# Nanobody recognition of a bacterial ATPase F subunit

The target is the F subunit of a bacterial vacuolar H+-transporting two-sector ATPase.

Target sequence: MKFILIGDEHTVLGYSLIGIQGVVVKTAQEALDALSSASKDPEIGVILITQRIASLIQYEVNNARLAMSIPVVLEIPDRQGPLEGRESAMNIIQRLIGIKV

Starting nanobody binder, numbered sequentially along its chain: QVQLVESGGGLVQVGGSLRLSCVVSGSIFSIFSVGWYRQAPGKRREMVADILGRSTINYAGSVKGRFTISRDNAKKTSYLQMNNVKPEDTGVYYCRLRSSTVYWGQGTQVTVSS

All structures and binding outcomes described here are computed predictions, and none comes from an experiment.

## 1. S30Y, I31L and R54Y

Together, S30Y, I31L and R54Y are predicted to destabilize the complex strongly relative to the starting design, the initial reference. In that design, Ser30 of CDR1 hydrogen-bonds to target Asp41, and Ile31 rests against target Ile4, Ser37 and Ala38. Arg54 of CDR2 contacts target Asp33 and hydrogen-bonds to Ser36. The variant has no reliable binding pose, so its new contacts are unknown, though tyrosine may be too bulky to replace the serine.

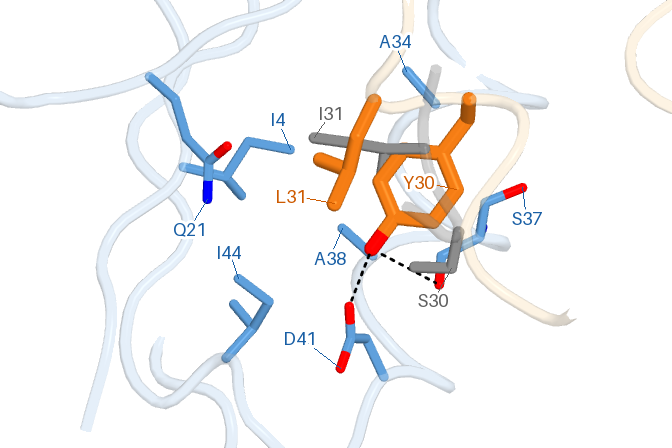
Binder swaps I31L and S30Y near target Ile4, Ser37, Ala38 and Asp41, with old side chains gray, new ones orange and target residues blue. Dashes in these pictures mark polar contacts in a single prediction; the text follows the consensus of the predictions, so the two can differ.

## 2. I28Q, I31T and S100T

A large destabilization is predicted for I28Q, I31T and S100T, and the model cannot place the variant with confidence. The reference's Ile28 lies against target Lys2, Ile4 and Ile44, while Ser100 of CDR3 only grazes the target. Making both CDR1 isoleucines polar plausibly weakens the hydrophobic cover over target Ile4.

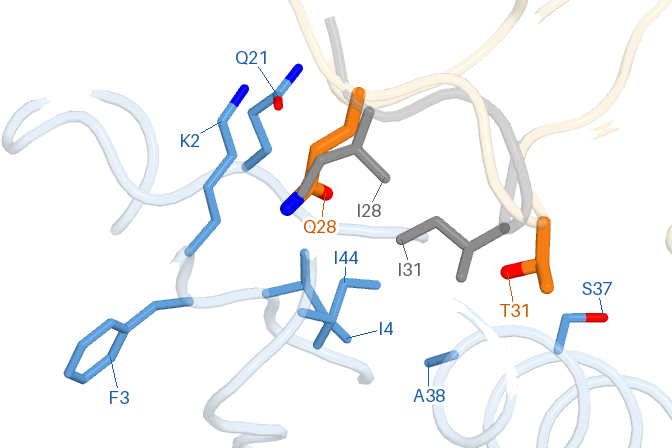
I31T and I28Q overlaid on the reference pose, near target Lys2, Ile4, Ala38 and Ile44.

## 3. S30R, S99R and S100Y

The variant carrying S30R, S99R and S100Y is predicted to form a much less stable complex. Arginine could in principle pair with target Asp41, but no dependable pose emerges to support this. The reference's Ser99 and Ser100 both skim target Gly22, and large replacements for these small serines may crowd the interface.

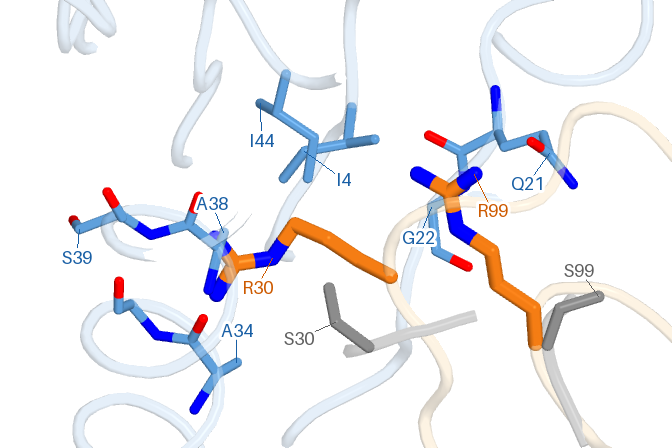
S30R and S99R superimposed on the reference pose, with target Ile4, Gln21, Gly22 and Ala38.

## 4. S27E, F32Y, R54L and S99I

Combining S27E, F32Y, R54L and S99I is predicted to destabilize the complex severely. In the reference, Ser27 hydrogen-bonds to target Gln21, and Phe32 lies across target Gln21, Gly22 and Val23. Tyrosine keeps the ring but adds a hydroxyl that would need a partner if buried. With all three CDRs altered and the pose uncertain, no single cause stands out.

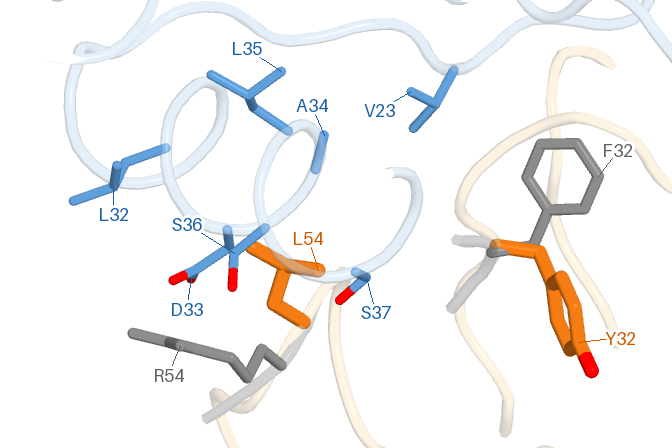
R54L and F32Y laid onto the reference pose, near target Val23, Asp33 and Ser36.

## 5. I31L, G53N and S99Y

The swaps I31L, G53N and S99Y are predicted to destabilize the complex, and they leave its arrangement unresolved. The reference's Gly53 and Ser99 make only glancing contact, with target Asp33 and Gly22 respectively, so Ile31 is the main contact at stake. Leucine is similarly hydrophobic but branches farther from the backbone, which may fit less well against the target.

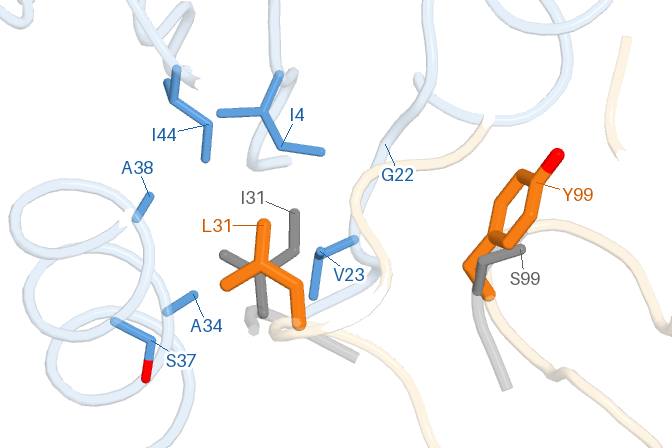
I31L and S99Y beside target Ile4, Gly22, Ser37 and Ala38.

## 6. S30A, I31L, L52F and S55T

With S30A, I31L, L52F and S55T, predicted stability falls sharply and no convincing pose remains. Alanine lacks the hydroxyl that the reference's Ser30 offers target Asp41, and the neighboring hydrophobic contact is reshaped too. Binder Leu52 and Ser55 merely brush target Asp33 in the reference. The separate effects of the CDR1 and CDR2 swaps cannot be read from this variant.

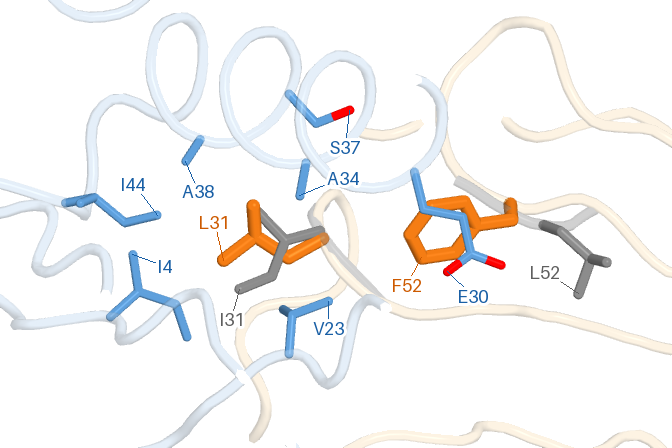
I31L and L52F with target Ile4, Val23, Glu30 and Ala38.

## 7. L52A

L52A alone is predicted to leave the stability of the complex essentially unchanged, and the reference stays as it is. Binder Leu52 has just a faint contact with target Asp33, and Ala52 makes no lasting contact at all. The leucine apparently contributes little.

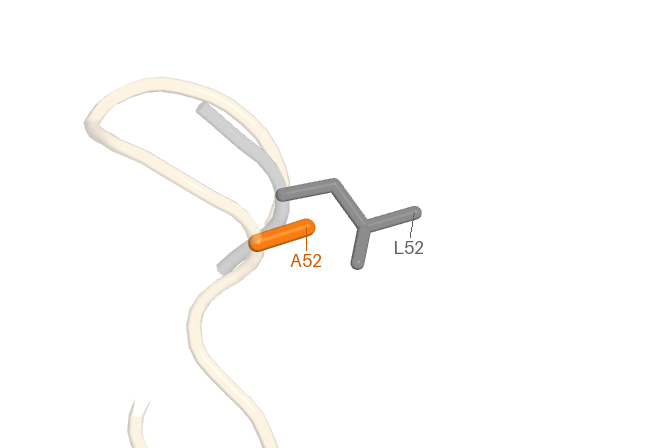
L52A, with no target residue close enough to be drawn.

## 8. S27P, I28L, F32M and S99E

The complex is predicted to be greatly destabilized by S27P, I28L, F32M and S99E. Proline removes the binder hydroxyl that bonds to target Gln21 and constrains the loop. Leucine and methionine keep binder positions 28 and 32 nonpolar but change their shapes. Hydrophobicity alone may not preserve the fit, although the lack of a trustworthy pose leaves this open.

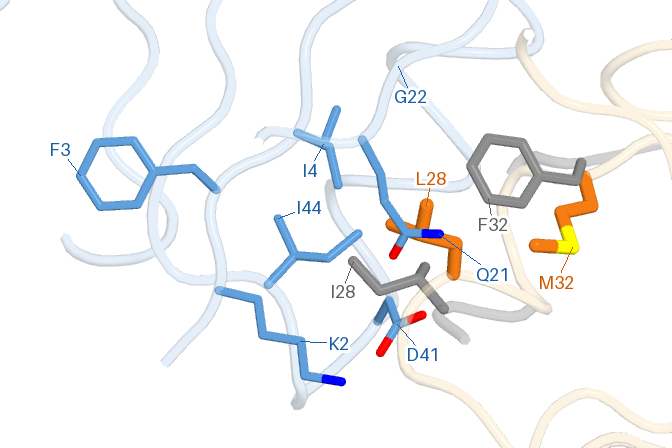
I28L and F32M placed on the reference pose, near target Lys2, Ile4, Gln21 and Ile44.

## 9. S27F, G53K and S100G

For S27F, G53K and S100G, the prediction is a marked destabilization, with no settled binding mode. The binder gives up Ser27's hydrogen bond to target Gln21, trades a flexible CDR2 glycine for a long cation, and loses the side chain that skims target Val12, Ser16 and Gly22. Any of these could contribute.

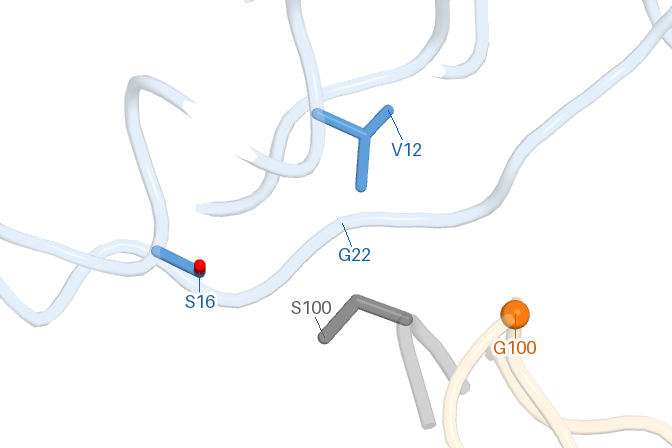
S100G overlaid on the reference pose, with target Val12, Ser16 and Gly22.

## 10. S30D, I31T and R54K

Introducing S30D, I31T and R54K is predicted to destabilize the complex heavily. No firm pose is found, but the reference geometry suggests why. Binder Asp30 would face target Asp41, replacing a hydrogen bond with repulsion, and Thr31 would bring a hydroxyl toward target Ile4. Lys54, like the arginine it replaces, would hold a positive charge near target Lys40.

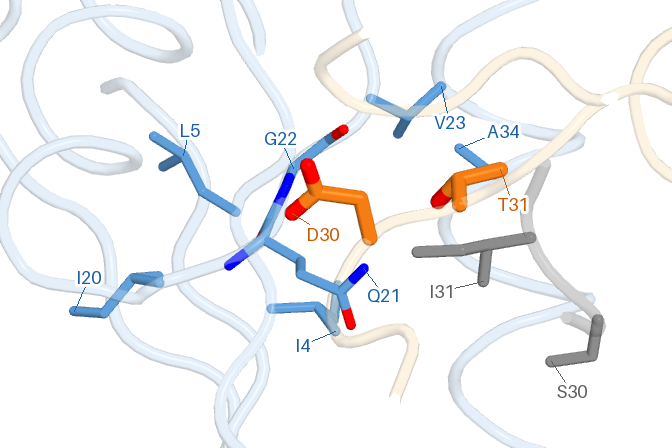
I31T and S30D superimposed on the reference pose, near target Ile4, Gln21 and Val23.

## 11. S30D, I31P, S99T and S100Y

A far less stable complex is predicted for S30D, I31P, S99T and S100Y, whose placement on the target is uncertain. The binder again presents an acid where Ser30 meets target Asp41. Proline at position 31 may also distort CDR1 and withdraw its contact with target Ile4, Ser37 and Ala38. The CDR3 swaps cannot be judged separately.

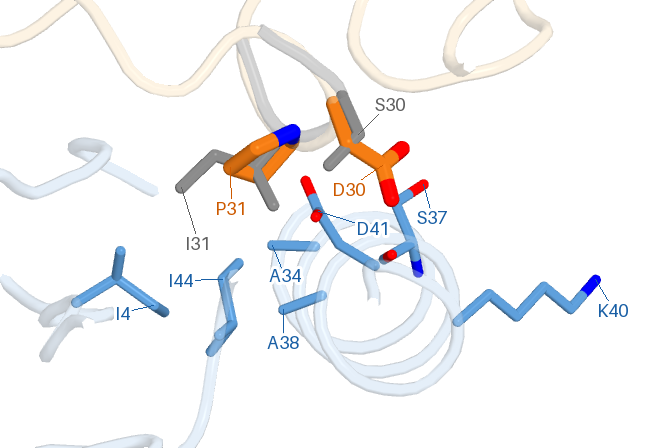
I31P and S30D laid onto the reference pose, with target Ile4, Ser37, Ala38 and Asp41.

## 12. L52F

On its own, L52F is predicted to stabilize the complex, and this variant becomes the reference. Where leucine only grazes target Asp33, binder Phe52 packs against the target's strand residues Val23 and Val25 and helix residues Glu30 and Asp33.

The broad ring seems to reach a surface that neither leucine nor alanine covers, which would explain why those two behave alike. The same swap appears in variant 6, where the accompanying changes evidently mask its benefit.

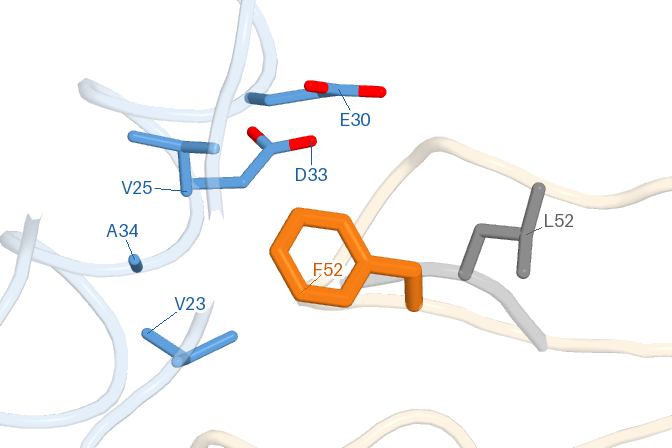
L52F beside target Val23, Val25, Glu30 and Asp33.

## 13. I31V, R54E, S99G and T101N

Adding I31V, R54E, S99G and T101N is predicted to stabilize the complex further, and all four carry into the new reference. Binder Arg54 sits near the like charge of target Lys40, whereas Glu54 forms a salt bridge with it. Val31 keeps isoleucine's branching near the backbone and its contacts with target Ile4, Ser37 and Ala38. Binder Gly99 just reaches target Gly22, and position 101 has no steady contact before or after.

CDR1 also resettles. Its Ile28 gains target Gln21 and Glu43, Phe32 exchanges Gln21 for Ile4, and Ser30 packs less against Asp41 while keeping its hydrogen bond. The charge reversal is an attractive explanation for the gain, but it is not tested alone.

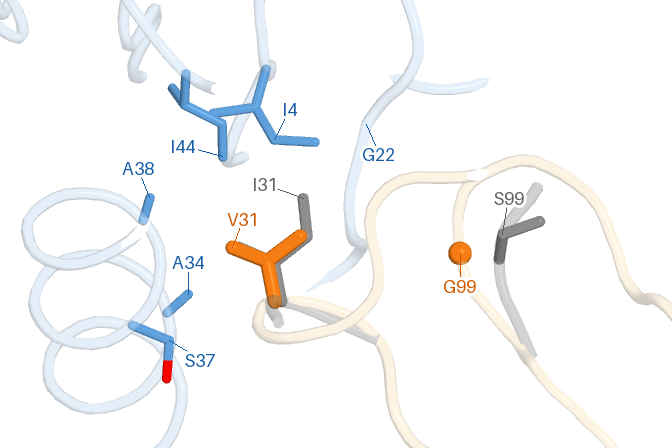
I31V and S99G near target Ile4, Gly22, Ser37 and Ala38.

## 14. S30P

The single swap S30P is predicted to destabilize the complex strongly, leaving no reliable pose. Proline lacks both the hydroxyl and the backbone NH of binder Ser30, which hydrogen-bonds to target Asp41, and it restricts the loop's shape. Either the lost bond or a distorted CDR1 could be responsible.

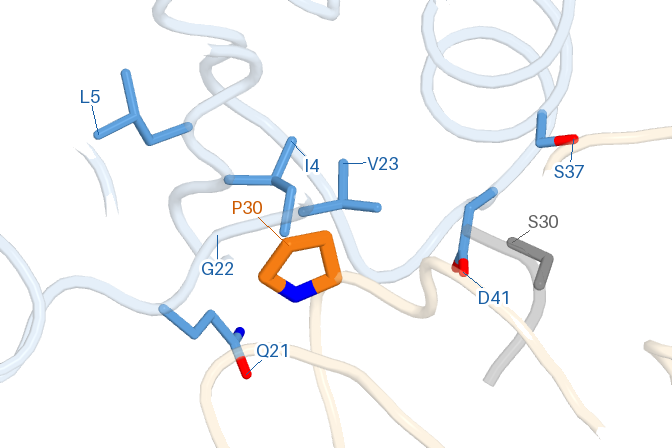
S30P overlaid on the reference pose, with target Ile4, Ser37 and Asp41.

## 15. I28K, S30D and F32L

Predicted stability drops steeply with I28K, S30D and F32L, and the binding mode becomes unclear. The reference's Ile28 nestles among target Lys2, Gln21, Glu43 and Ile44, so lysine would put a charge into a partly nonpolar site near another lysine. Binder Asp30 may repel target Asp41, and Leu32 offers target Ile4 less surface than phenylalanine does.

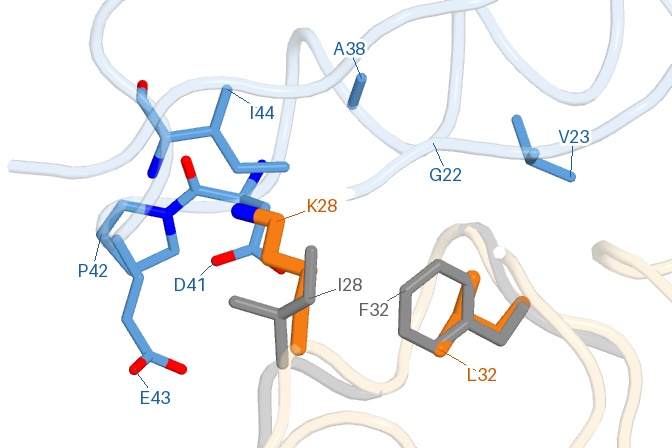
I28K and F32L placed on the reference pose, near target Val23, Asp41, Glu43 and Ile44.

## 16. S55T, R98K and V102T

The swaps S55T, R98K and V102T are predicted to stabilize the complex and are kept in the reference. Binder Ser55 only brushes target Asp33, while Thr55 hydrogen-bonds to it, perhaps because the added methyl helps orient the hydroxyl. CDR3 positions 98 and 102 have no persistent target contact in either design. The new bond is the visible change, though indirect help from CDR3 remains possible.

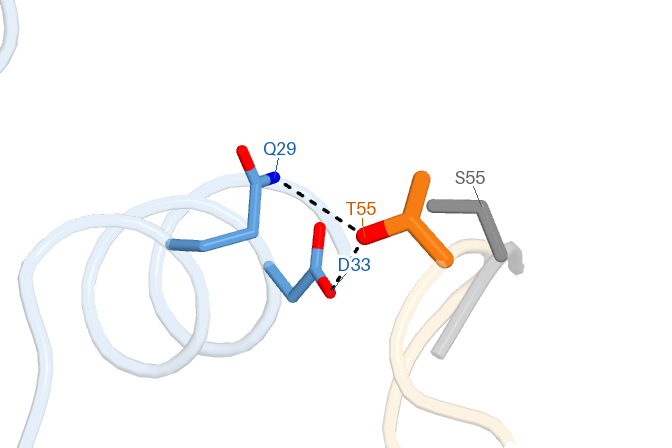
S55T with target Gln29 and Asp33.

## 17. S27L, F52M, G53S and S100R

S27L, F52M, G53S and S100R together are predicted to destabilize the complex greatly, and the variant cannot be positioned with confidence. Methionine removes the binder ring lying on target Val23, Val25 and Glu30. In the current reference, Ser100 hydrogen-bonds to the backbone of target Gly22, including through its own backbone, and arginine may not permit so close an approach. Binder Ser27 and Gly53 make only marginal contacts.

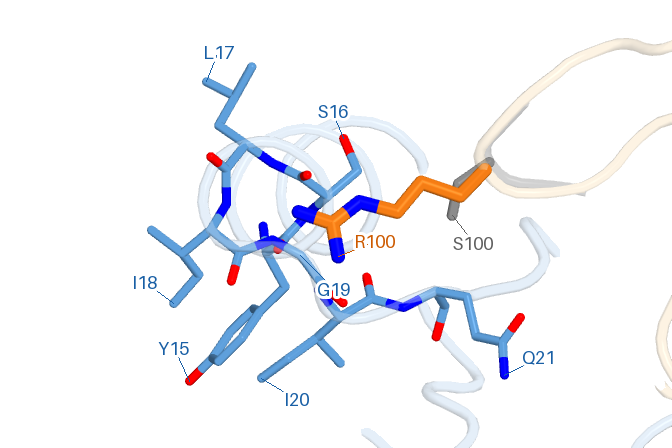
S100R superimposed on the reference pose, near target Ser16, Ile20 and Gln21.

## 18. V31L, F32K and T55A

The prediction for V31L, F32K and T55A is a large destabilization, without a dependable pose. The reference's Val31 and Phe32 both cover target Ile4 and Val23, so these swaps would reshape one hydrophobic contact and put a charge into the other. Alanine also removes the binder hydroxyl bonded to target Asp33. Each is a plausible cost, but their shares are unknown.

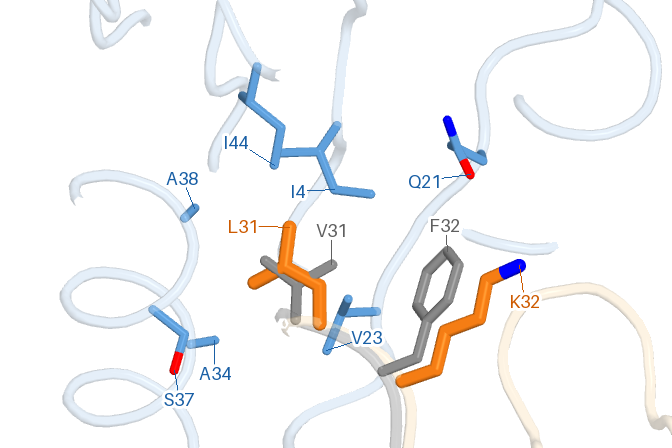
V31L and F32K beside target Ile4, Gln21, Val23 and Ala38.

## The resulting design

Variant 16 is the best overall, carrying I31V, L52F, R54E, S55T, R98K, S99G, T101N and V102T. Its complex is predicted to be far more stable than the starting one, although confidence in the modelled interface is only moderate.

Final binder sequence: QVQLVESGGGLVQVGGSLRLSCVVSGSIFSVFSVGWYRQAPGKRREMVADIFGETTINYAGSVKGRFTISRDNAKKTSYLQMNNVKPEDTGVYYCRLKGSNTYWGQGTQVTVSS

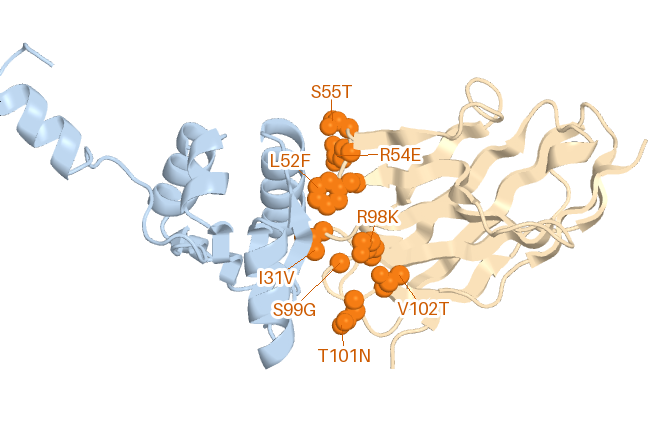
The whole final complex, with the target pale blue, the binder pale orange and side chains that differ from the start as orange spheres.

## What this target wants from a binder

The predictions favor well-fitted hydrophobic side chains over the target's strands and adjoining helix. Binder Ile28 covers target Lys2 and Ile44, Val31 and Phe32 share target Ile4 and Val23, and Phe52 extends the contact to target Val25 and Glu30. The aromatic ring at position 52 is the only gain traced to a single swap.

Around this core, the models favor small hydroxyl side chains and complementary charges. Binder Ser30 bonds to target Asp41 and the Ser37 backbone, Thr55 to Asp33, and Ser100 to the Gly22 backbone. Binder Glu54 pairs with target Lys40, and framework Lys76 with target Glu43.

The clearest thing to avoid is proline at binder position 30. Less certainly, because the evidence comes from combined swaps, the predictions disfavor other replacements of Ser30, polar or charged residues at 28, 31 and 32, leucine or proline at 31, a positive charge at 54, and bulky side chains at 99 and 100.